# Side-chain requirements of a nanobody against a CMP/dCMP-type deaminase domain

The target was a CMP/dCMP-type deaminase domain-containing protein, possibly represented here by a single domain. Its site consisted mainly of loops, bordered by helices and a strand, and mixed charged residues with aromatic and aliphatic ones. All structures and binding effects described here were computed by a structure prediction model, and none was measured experimentally.

Target sequence: MSRLDWKQYALMIAKVASARSEDPYQQVGACVLRKDHSVACVGYNGAPPGVEIDWSNRDERRARVIHAEANAFRYLRPQEGYLLAATLLPCRSCIQLAASYGIDKIVYADEYEKDDMAHKLCAEFGIELVKITPG

Starting nanobody: QVQLVESGGGLVQAGGSLRLSCAASGITFSNYAMGWYRQAPGKERELVAGIIIRNGIIYYADSVKGRFTISRDNAKNTVYLQMNSLKPEDTAVYYCAAESGGRDGLLYWGQGTQVTVSS

The two are predicted to dock like this:
Amino acid sequence: MSRLDWKQYALMIAKVASARSEDPYQQVGACVLRKDHSVACVGYNGAPPGVEIDWSNRDERRARVIHAEANAFRYLRPQEGYLLAATLLPCRSCIQLAASYGIDKIVYADEYEKDDMAHKLCAEFGIELVKITPG
Amino acid sequence: QVQLVESGGGLVQAGGSLRLSCAASGITFSNYAMGWYRQAPGKERELVAGIIIRNGIIYYADSVKGRFTISRDNAKNTVYLQMNSLKPEDTAVYYCAAESGGRDGLLYWGQGTQVTVSS
């Protein structure tokens, strides 16, 4: 069996993290590696503690759910992270946050539709954005 | 290109029934949440019923619970709204909507179909 490369490794950790999400529609996980490939932080999408969500109602979900990346970044110092792995293509706001934290690379496993703006923003911000299939 | 085509609207007397259909194209249906919104004259568009295609989780607005039923046919990329016990207050243009699974939450809209309930 082949040893996982670091991008696959981070993405598998993100996938494990996503398994804690209560979101029945989109369970999303995130993992940040440092340059030495140690794990800096993990996160999954969800409401803040004590907040109830009617998960079937779009407006309530969108108002209350914190993205996996944002939850992970709570534990990240600026310039500490190198590689962000997410189970689903990050939204534009999460790409902006990644840039502000100094993330160099984003890898993701899935997307529901192509998003040219995500690729354009990453290129402008100097972030490599790559889709990979989890090993 | 995403296209949503509604059908099934019309004029019906109070207490009657209608079945709306929405055929979707240009999407991977299982990656979407589908819904029906309605807009009466002078009012804002409101979510009436929704369904997450992948797992079948359903939402109904309180005003239609027990009277309306949303369903899907994955083979036809189609969602339905069975509307029973219709009231004059249900009169509106009904819009099919598709919410992408993408993190930006894009909504795509159909052209709408008129439902008129006479007293």

Residues were numbered sequentially along each chain, without an antibody numbering scheme. Each step altered the reference, the best design up to that point, which was initially the starting nanobody. Substitutions were always in the nanobody.

## 1. Positions 31, 99 and 105

Asn31→Ile in CDR1, with Glu99→Gln and Gly105→Glu in CDR3, gave a predicted loss. Asn31 had rested on target Tyr112, Glu99 had formed salt bridges with target Arg58 and Arg61, and the Gly105 backbone had hydrogen-bonded to that same Arg58. Neutralising Glu99 may have contributed, but the variant could not be placed reliably.

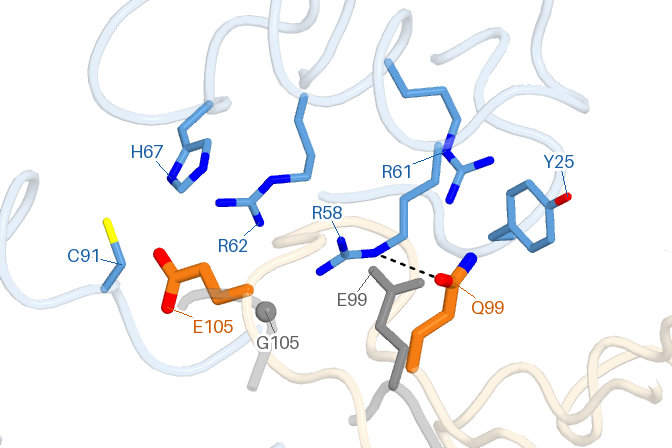
Glu99→Gln and Gly105→Glu near target Arg58, Arg61 and Arg62, with old side chains gray, new ones orange and target residues blue. Dashes in these pictures mark polar contacts in a single prediction; a bond that most other predictions lack is treated as absent in the text.

## 2. Positions 31 and 103

Asn31→Phe with Arg103→Asn in CDR3 was inferior by the score. Arg103 had lain against target Val28, His67, Leu88 and Cys91, pairing with Glu69 and hydrogen-bonding to the Leu88 and Leu89 backbone. Asparagine was perhaps too short for this pocket, although the uncertain pose and accompanying substitution left the cause open.

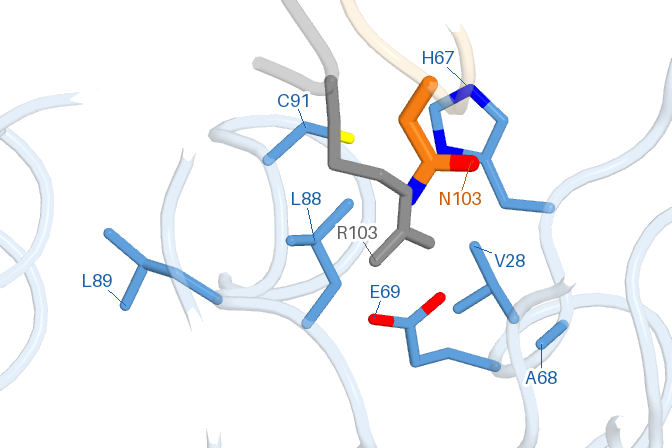
Arg103→Asn beside target His67, Glu69 and Leu88.

## 3. Positions 99 and 103

A predicted loss followed Glu99→Val and Arg103→Ser. These small, neutral residues could retain neither the salt bridges to target Arg58 and Arg61 nor that to Glu69. No dependable pose emerged, and their effects could not be separated.

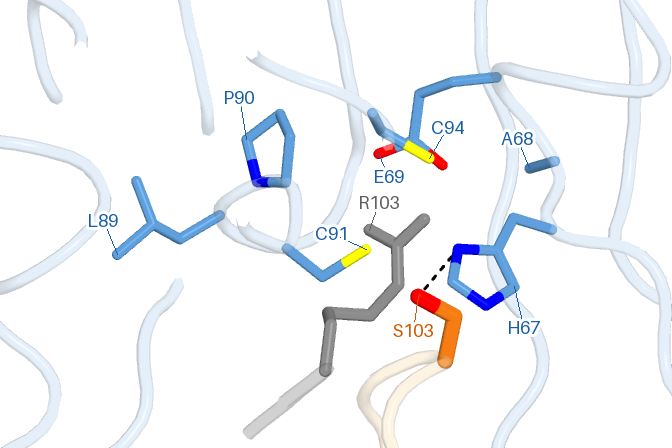
Arg103→Ser near target His67, Glu69 and Cys91.

## 4. Positions 101 and 103

Gly101→Leu and Arg103→Tyr, both in CDR3, left the score essentially unchanged. Glycine had only grazed the target, whereas leucine lay against its Tyr25 and Tyr112. Tyr103 occupied the arginine's pocket and hydrogen-bonded to target Glu69, suggesting that a large polar aromatic could replace the charge. The reference was retained.

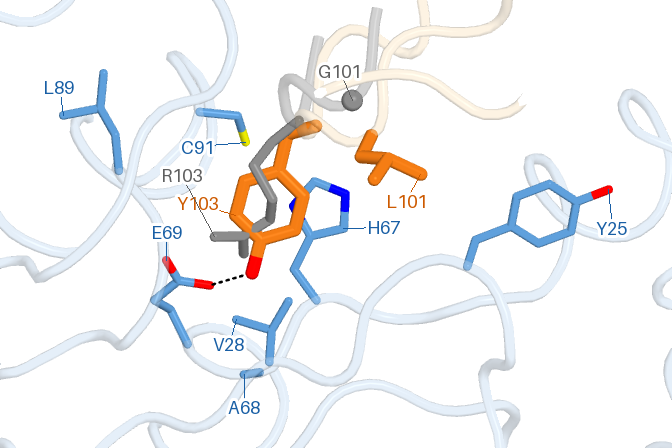
Gly101→Leu and Arg103→Tyr with target Tyr25, His67 and Glu69.

## 5. Positions 34, 101 and 106

Met34→Leu in CDR1, with Gly101→Ile and Leu106→Asn in CDR3, produced a large predicted gain and became the reference. Position 34 made no persistent target contact, and position 106 only brushed target Glu113, before or after. Ile101 packed against target Tyr25 and Tyr112, whose rings suit a hydrophobic partner, and nanobody Ile52 gained contact with target Pro24. Leu101 had come with the same contacts but no gain, however, so these alone did not explain the result.

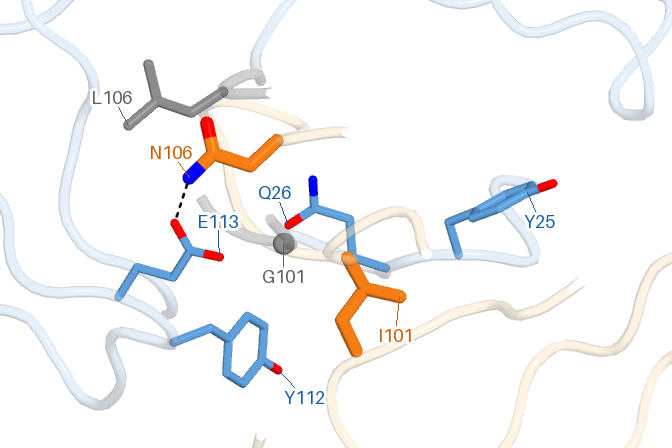
Gly101→Ile and Leu106→Asn near target Tyr25, Tyr112 and Glu113.

## 6. Positions 52 and 54

In CDR2, Ile52→Val with Arg54→Gln proved far inferior by the score. Ile52 had covered target Pro24 and Tyr25, while Arg54 had hydrogen-bonded to target Tyr112. Both replacements were shorter and may have fallen short of these partners, but the complex was not modelled with confidence.

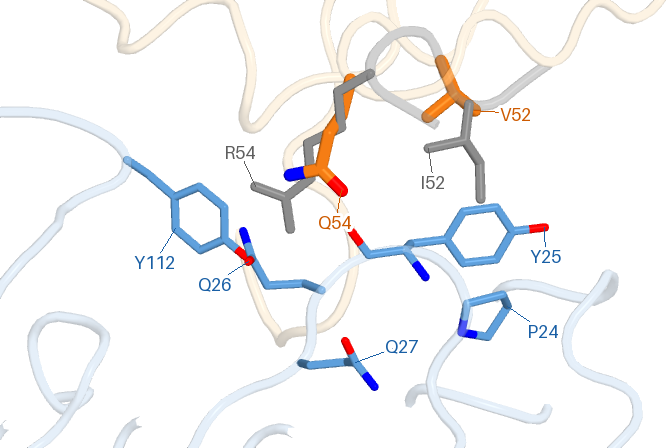
Ile52→Val and Arg54→Gln beside target Pro24, Tyr25 and Tyr112.

## 7. Position 59

On its own, Tyr59→Gly in CDR2 caused a predicted loss. The tyrosine had leaned on target Ser56, and glycine kept no stable contact. The ring therefore appeared to supply useful packing against this loop.

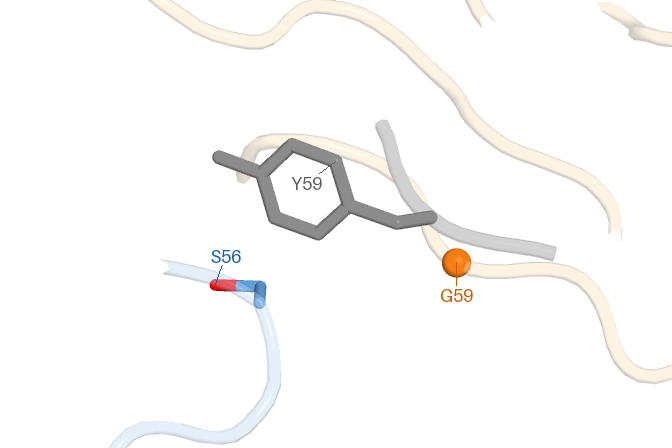
Tyr59→Gly next to target Ser56.

## 8. Positions 99 and 105

The predicted loss from Glu99→Asp and Gly105→Trp was large. Aspartate kept the charge but had less reach towards target Arg58 and Arg61, while tryptophan added bulk where the glycine backbone had bonded to Arg58. Either could have been responsible, and no trustworthy pose distinguished them.

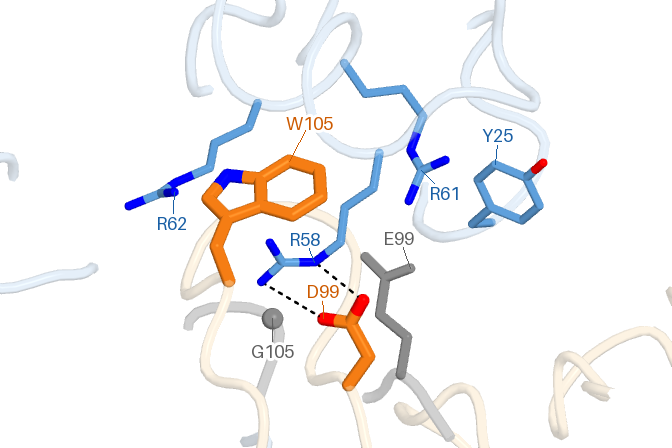
Glu99→Asp and Gly105→Trp near target Arg58, Arg61 and Arg62.

## 9. Position 103

Arg103→Tyr, made alone, scored level with the reference and was not kept. Tyrosine gave up the salt bridge to target Glu69, but packed against Val28, Asn45, His67 and Leu88 and hydrogen-bonded to the Ala68 backbone. Filling the pocket with a hydrogen-bonding side chain apparently compensated for the lost charge.

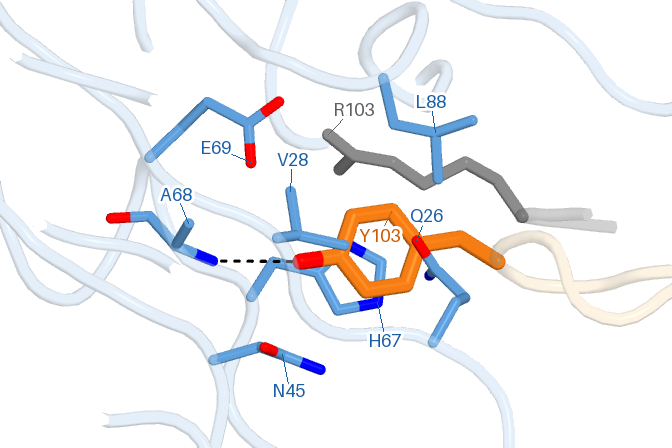
Arg103→Tyr among target Val28, Asn45, His67, Ala68 and Leu88.

## 10. Position 54

Arg54→Pro resulted in a large predicted loss. Proline could not reproduce the arginine side chain's hydrogen bonding to target Tyr112, and its rigid ring may also have distorted CDR2. The binding geometry became too uncertain to decide between these explanations.

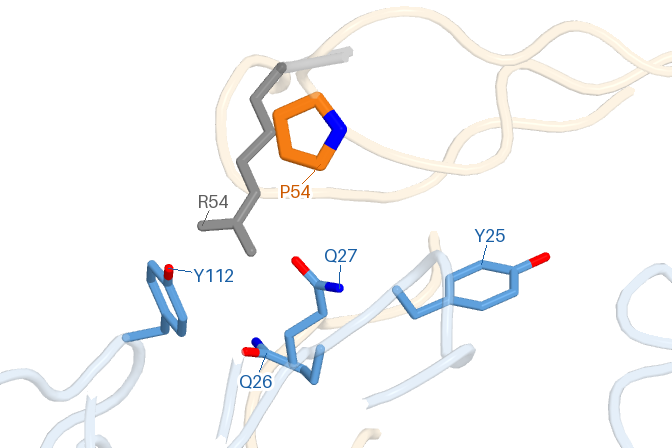
Arg54→Pro near target Tyr25 and Tyr112.

## 11. Position 104

Asp104→Trp in CDR3 was superior by the score and became the reference. Aspartate had paired with target Arg92 in the starting design, but by this stage lay near the like-charged Glu113. Tryptophan kept the backbone hydrogen bond to target Arg62, added one to Glu113, and packed on Arg92 and Glu113. Relieved repulsion and broader packing probably both helped.

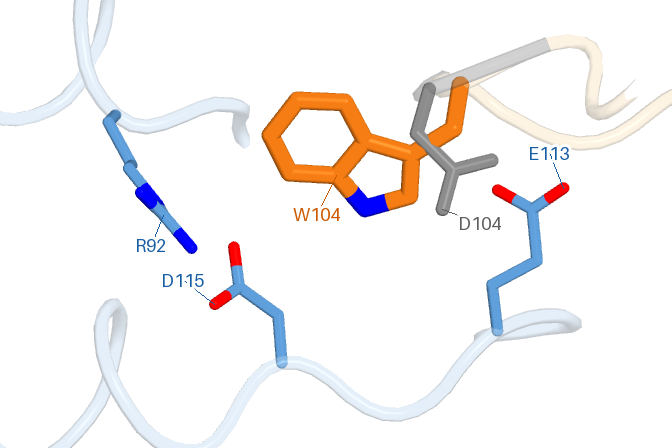
Asp104→Trp beside target Arg92, Glu113 and Asp115.

## 12. Positions 59, 105 and 106

Together, Tyr59→Asn, Gly105→Glu and Asn106→Ser brought a large predicted loss. Glu105 formed a salt bridge with target Arg62, but the backbone bonds from position 105 to Arg58 and from 106 to Glu113 disappeared, as did packing of position 59 on target Trp55 and Ser56. The nanobody shifted, its Ala33 leaving target Tyr25 and its Thr28 meeting Tyr112. The new charge pair evidently did not offset this rearrangement.

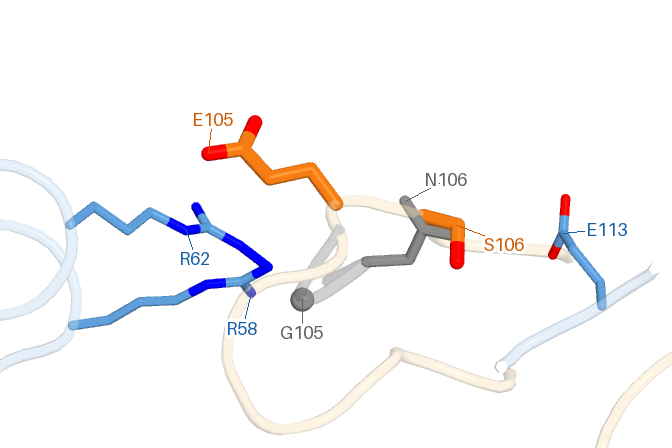
Gly105→Glu and Asn106→Ser with target Arg58, Arg62 and Glu113.

## 13. Positions 100, 102 and 104

The CDR3 combination Ser100→His, Gly102→Lys and Trp104→Ser was far inferior by the score. Ser100 had hydrogen-bonded to target Glu113, Gly102 had skimmed Tyr112 and Glu113, and Trp104 had packed on Arg92 and Glu113. Crowding at the small positions and removal of the ring were both plausible causes, but no reliable pose was obtained.

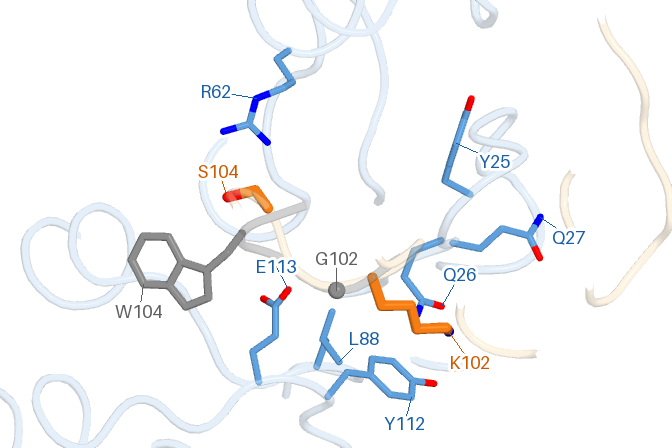
Gly102→Lys and Trp104→Ser, laid onto the earlier design's pose, near target Arg62, Tyr112 and Glu113.

## 14. Position 107

A large predicted loss accompanied Leu107→Tyr in CDR3. Both residues packed on target Arg58, yet nanobody Ser100, Trp104 and Asn106 lost their hydrogen bonds to target Glu113. The larger ring may have displaced the loop, and new contacts elsewhere, including nanobody Tyr32 with Glu113, did not compensate.

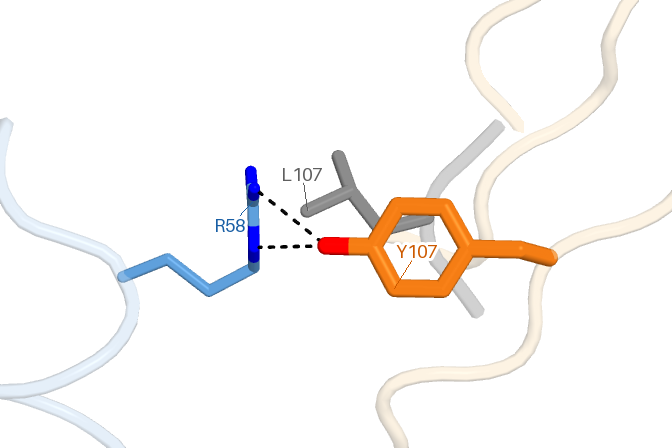
Leu107→Tyr against target Arg58.

## 15. Positions 33, 55 and 107

Ala33→Leu in CDR1, Asn55→Ile in CDR2 and Leu107→Tyr were jointly far inferior by the score, with no credible pose. Ala33 had sat against target Tyr25, and Asn55 had hydrogen-bonded to the target's Pro24 backbone, which an isoleucine side chain cannot do. Since Tyr107 alone had caused a large predicted loss, the other substitutions could not be judged.

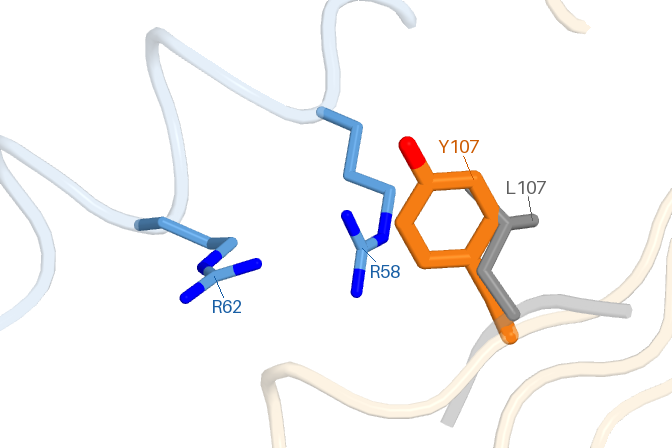
Leu107→Tyr near target Arg58 and Arg62.

## 16. Positions 104 and 106

Trp104→Phe with Asn106→Leu yielded a predicted gain and was adopted. Phenylalanine preserved the tryptophan's contacts with target Arg62, Arg92 and Glu113 and also packed on Asp115. The restored Leu106 kept the backbone bond to Glu113 and added packing against it. A closer fit around Glu113 was a plausible cause, though neither substitution was isolated.

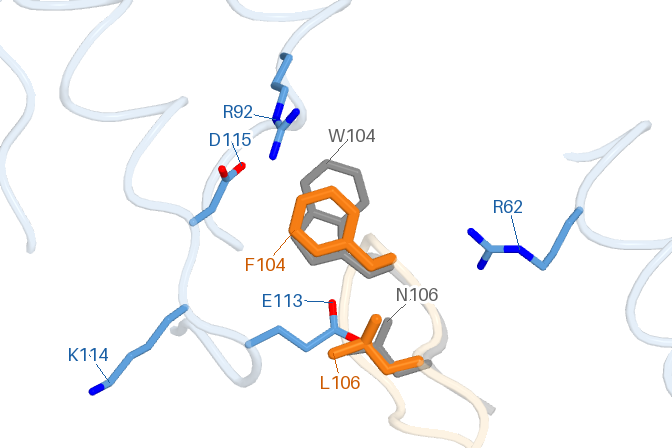
Trp104→Phe and Asn106→Leu beside target Arg92, Glu113 and Asp115.

## The final design and the target's preferences

The best design, from step 16, differed from the start by Met34→Leu, Gly101→Ile and Asp104→Phe. It was far superior by the score, and its interface was predicted with confidence.

Final nanobody: QVQLVESGGGLVQAGGSLRLSCAASGITFSNYALGWYRQAPGKERELVAGIIIRNGIIYYADSVKGRFTISRDNAKNTVYLQMNSLKPEDTAVYYCAAESIGRFGLLYWGQGTQVTVSS

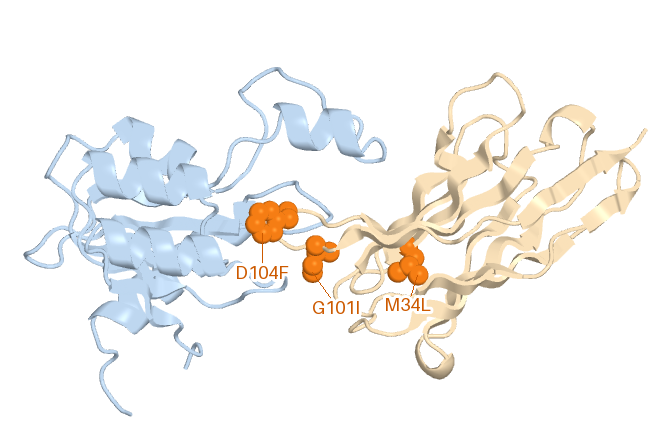
The whole final complex, with the target pale blue, the nanobody pale orange and side chains differing from the start as orange spheres.

CDR3 carried most of the modelled interface. The clearest predicted preferences were for an aromatic residue over aspartate at 104, against target Arg92 and Glu113, and for leucine over tyrosine at 107, against Arg58. Position 103 accepted arginine or tyrosine in the pocket by target His67 and Leu88. The predictions also favored Glu99 facing target Arg58 and Arg61, Ile101 against Tyr25 and Tyr112, Ser100 and Leu106 beside Glu113, and glycine at 105, although this evidence came only from combined substitutions.

In CDR2, the predictions favored Arg54 for hydrogen bonding to target Tyr112, Tyr59 for packing on Trp55 and Ser56, and, less certainly, Ile52 over Pro24 and Tyr25. They argued against proline at 54 and glycine at 59 and, more tentatively, against short side chains at 103, added bulk at 105 and changes that broke the CDR3 hydrogen bonds to target Glu113.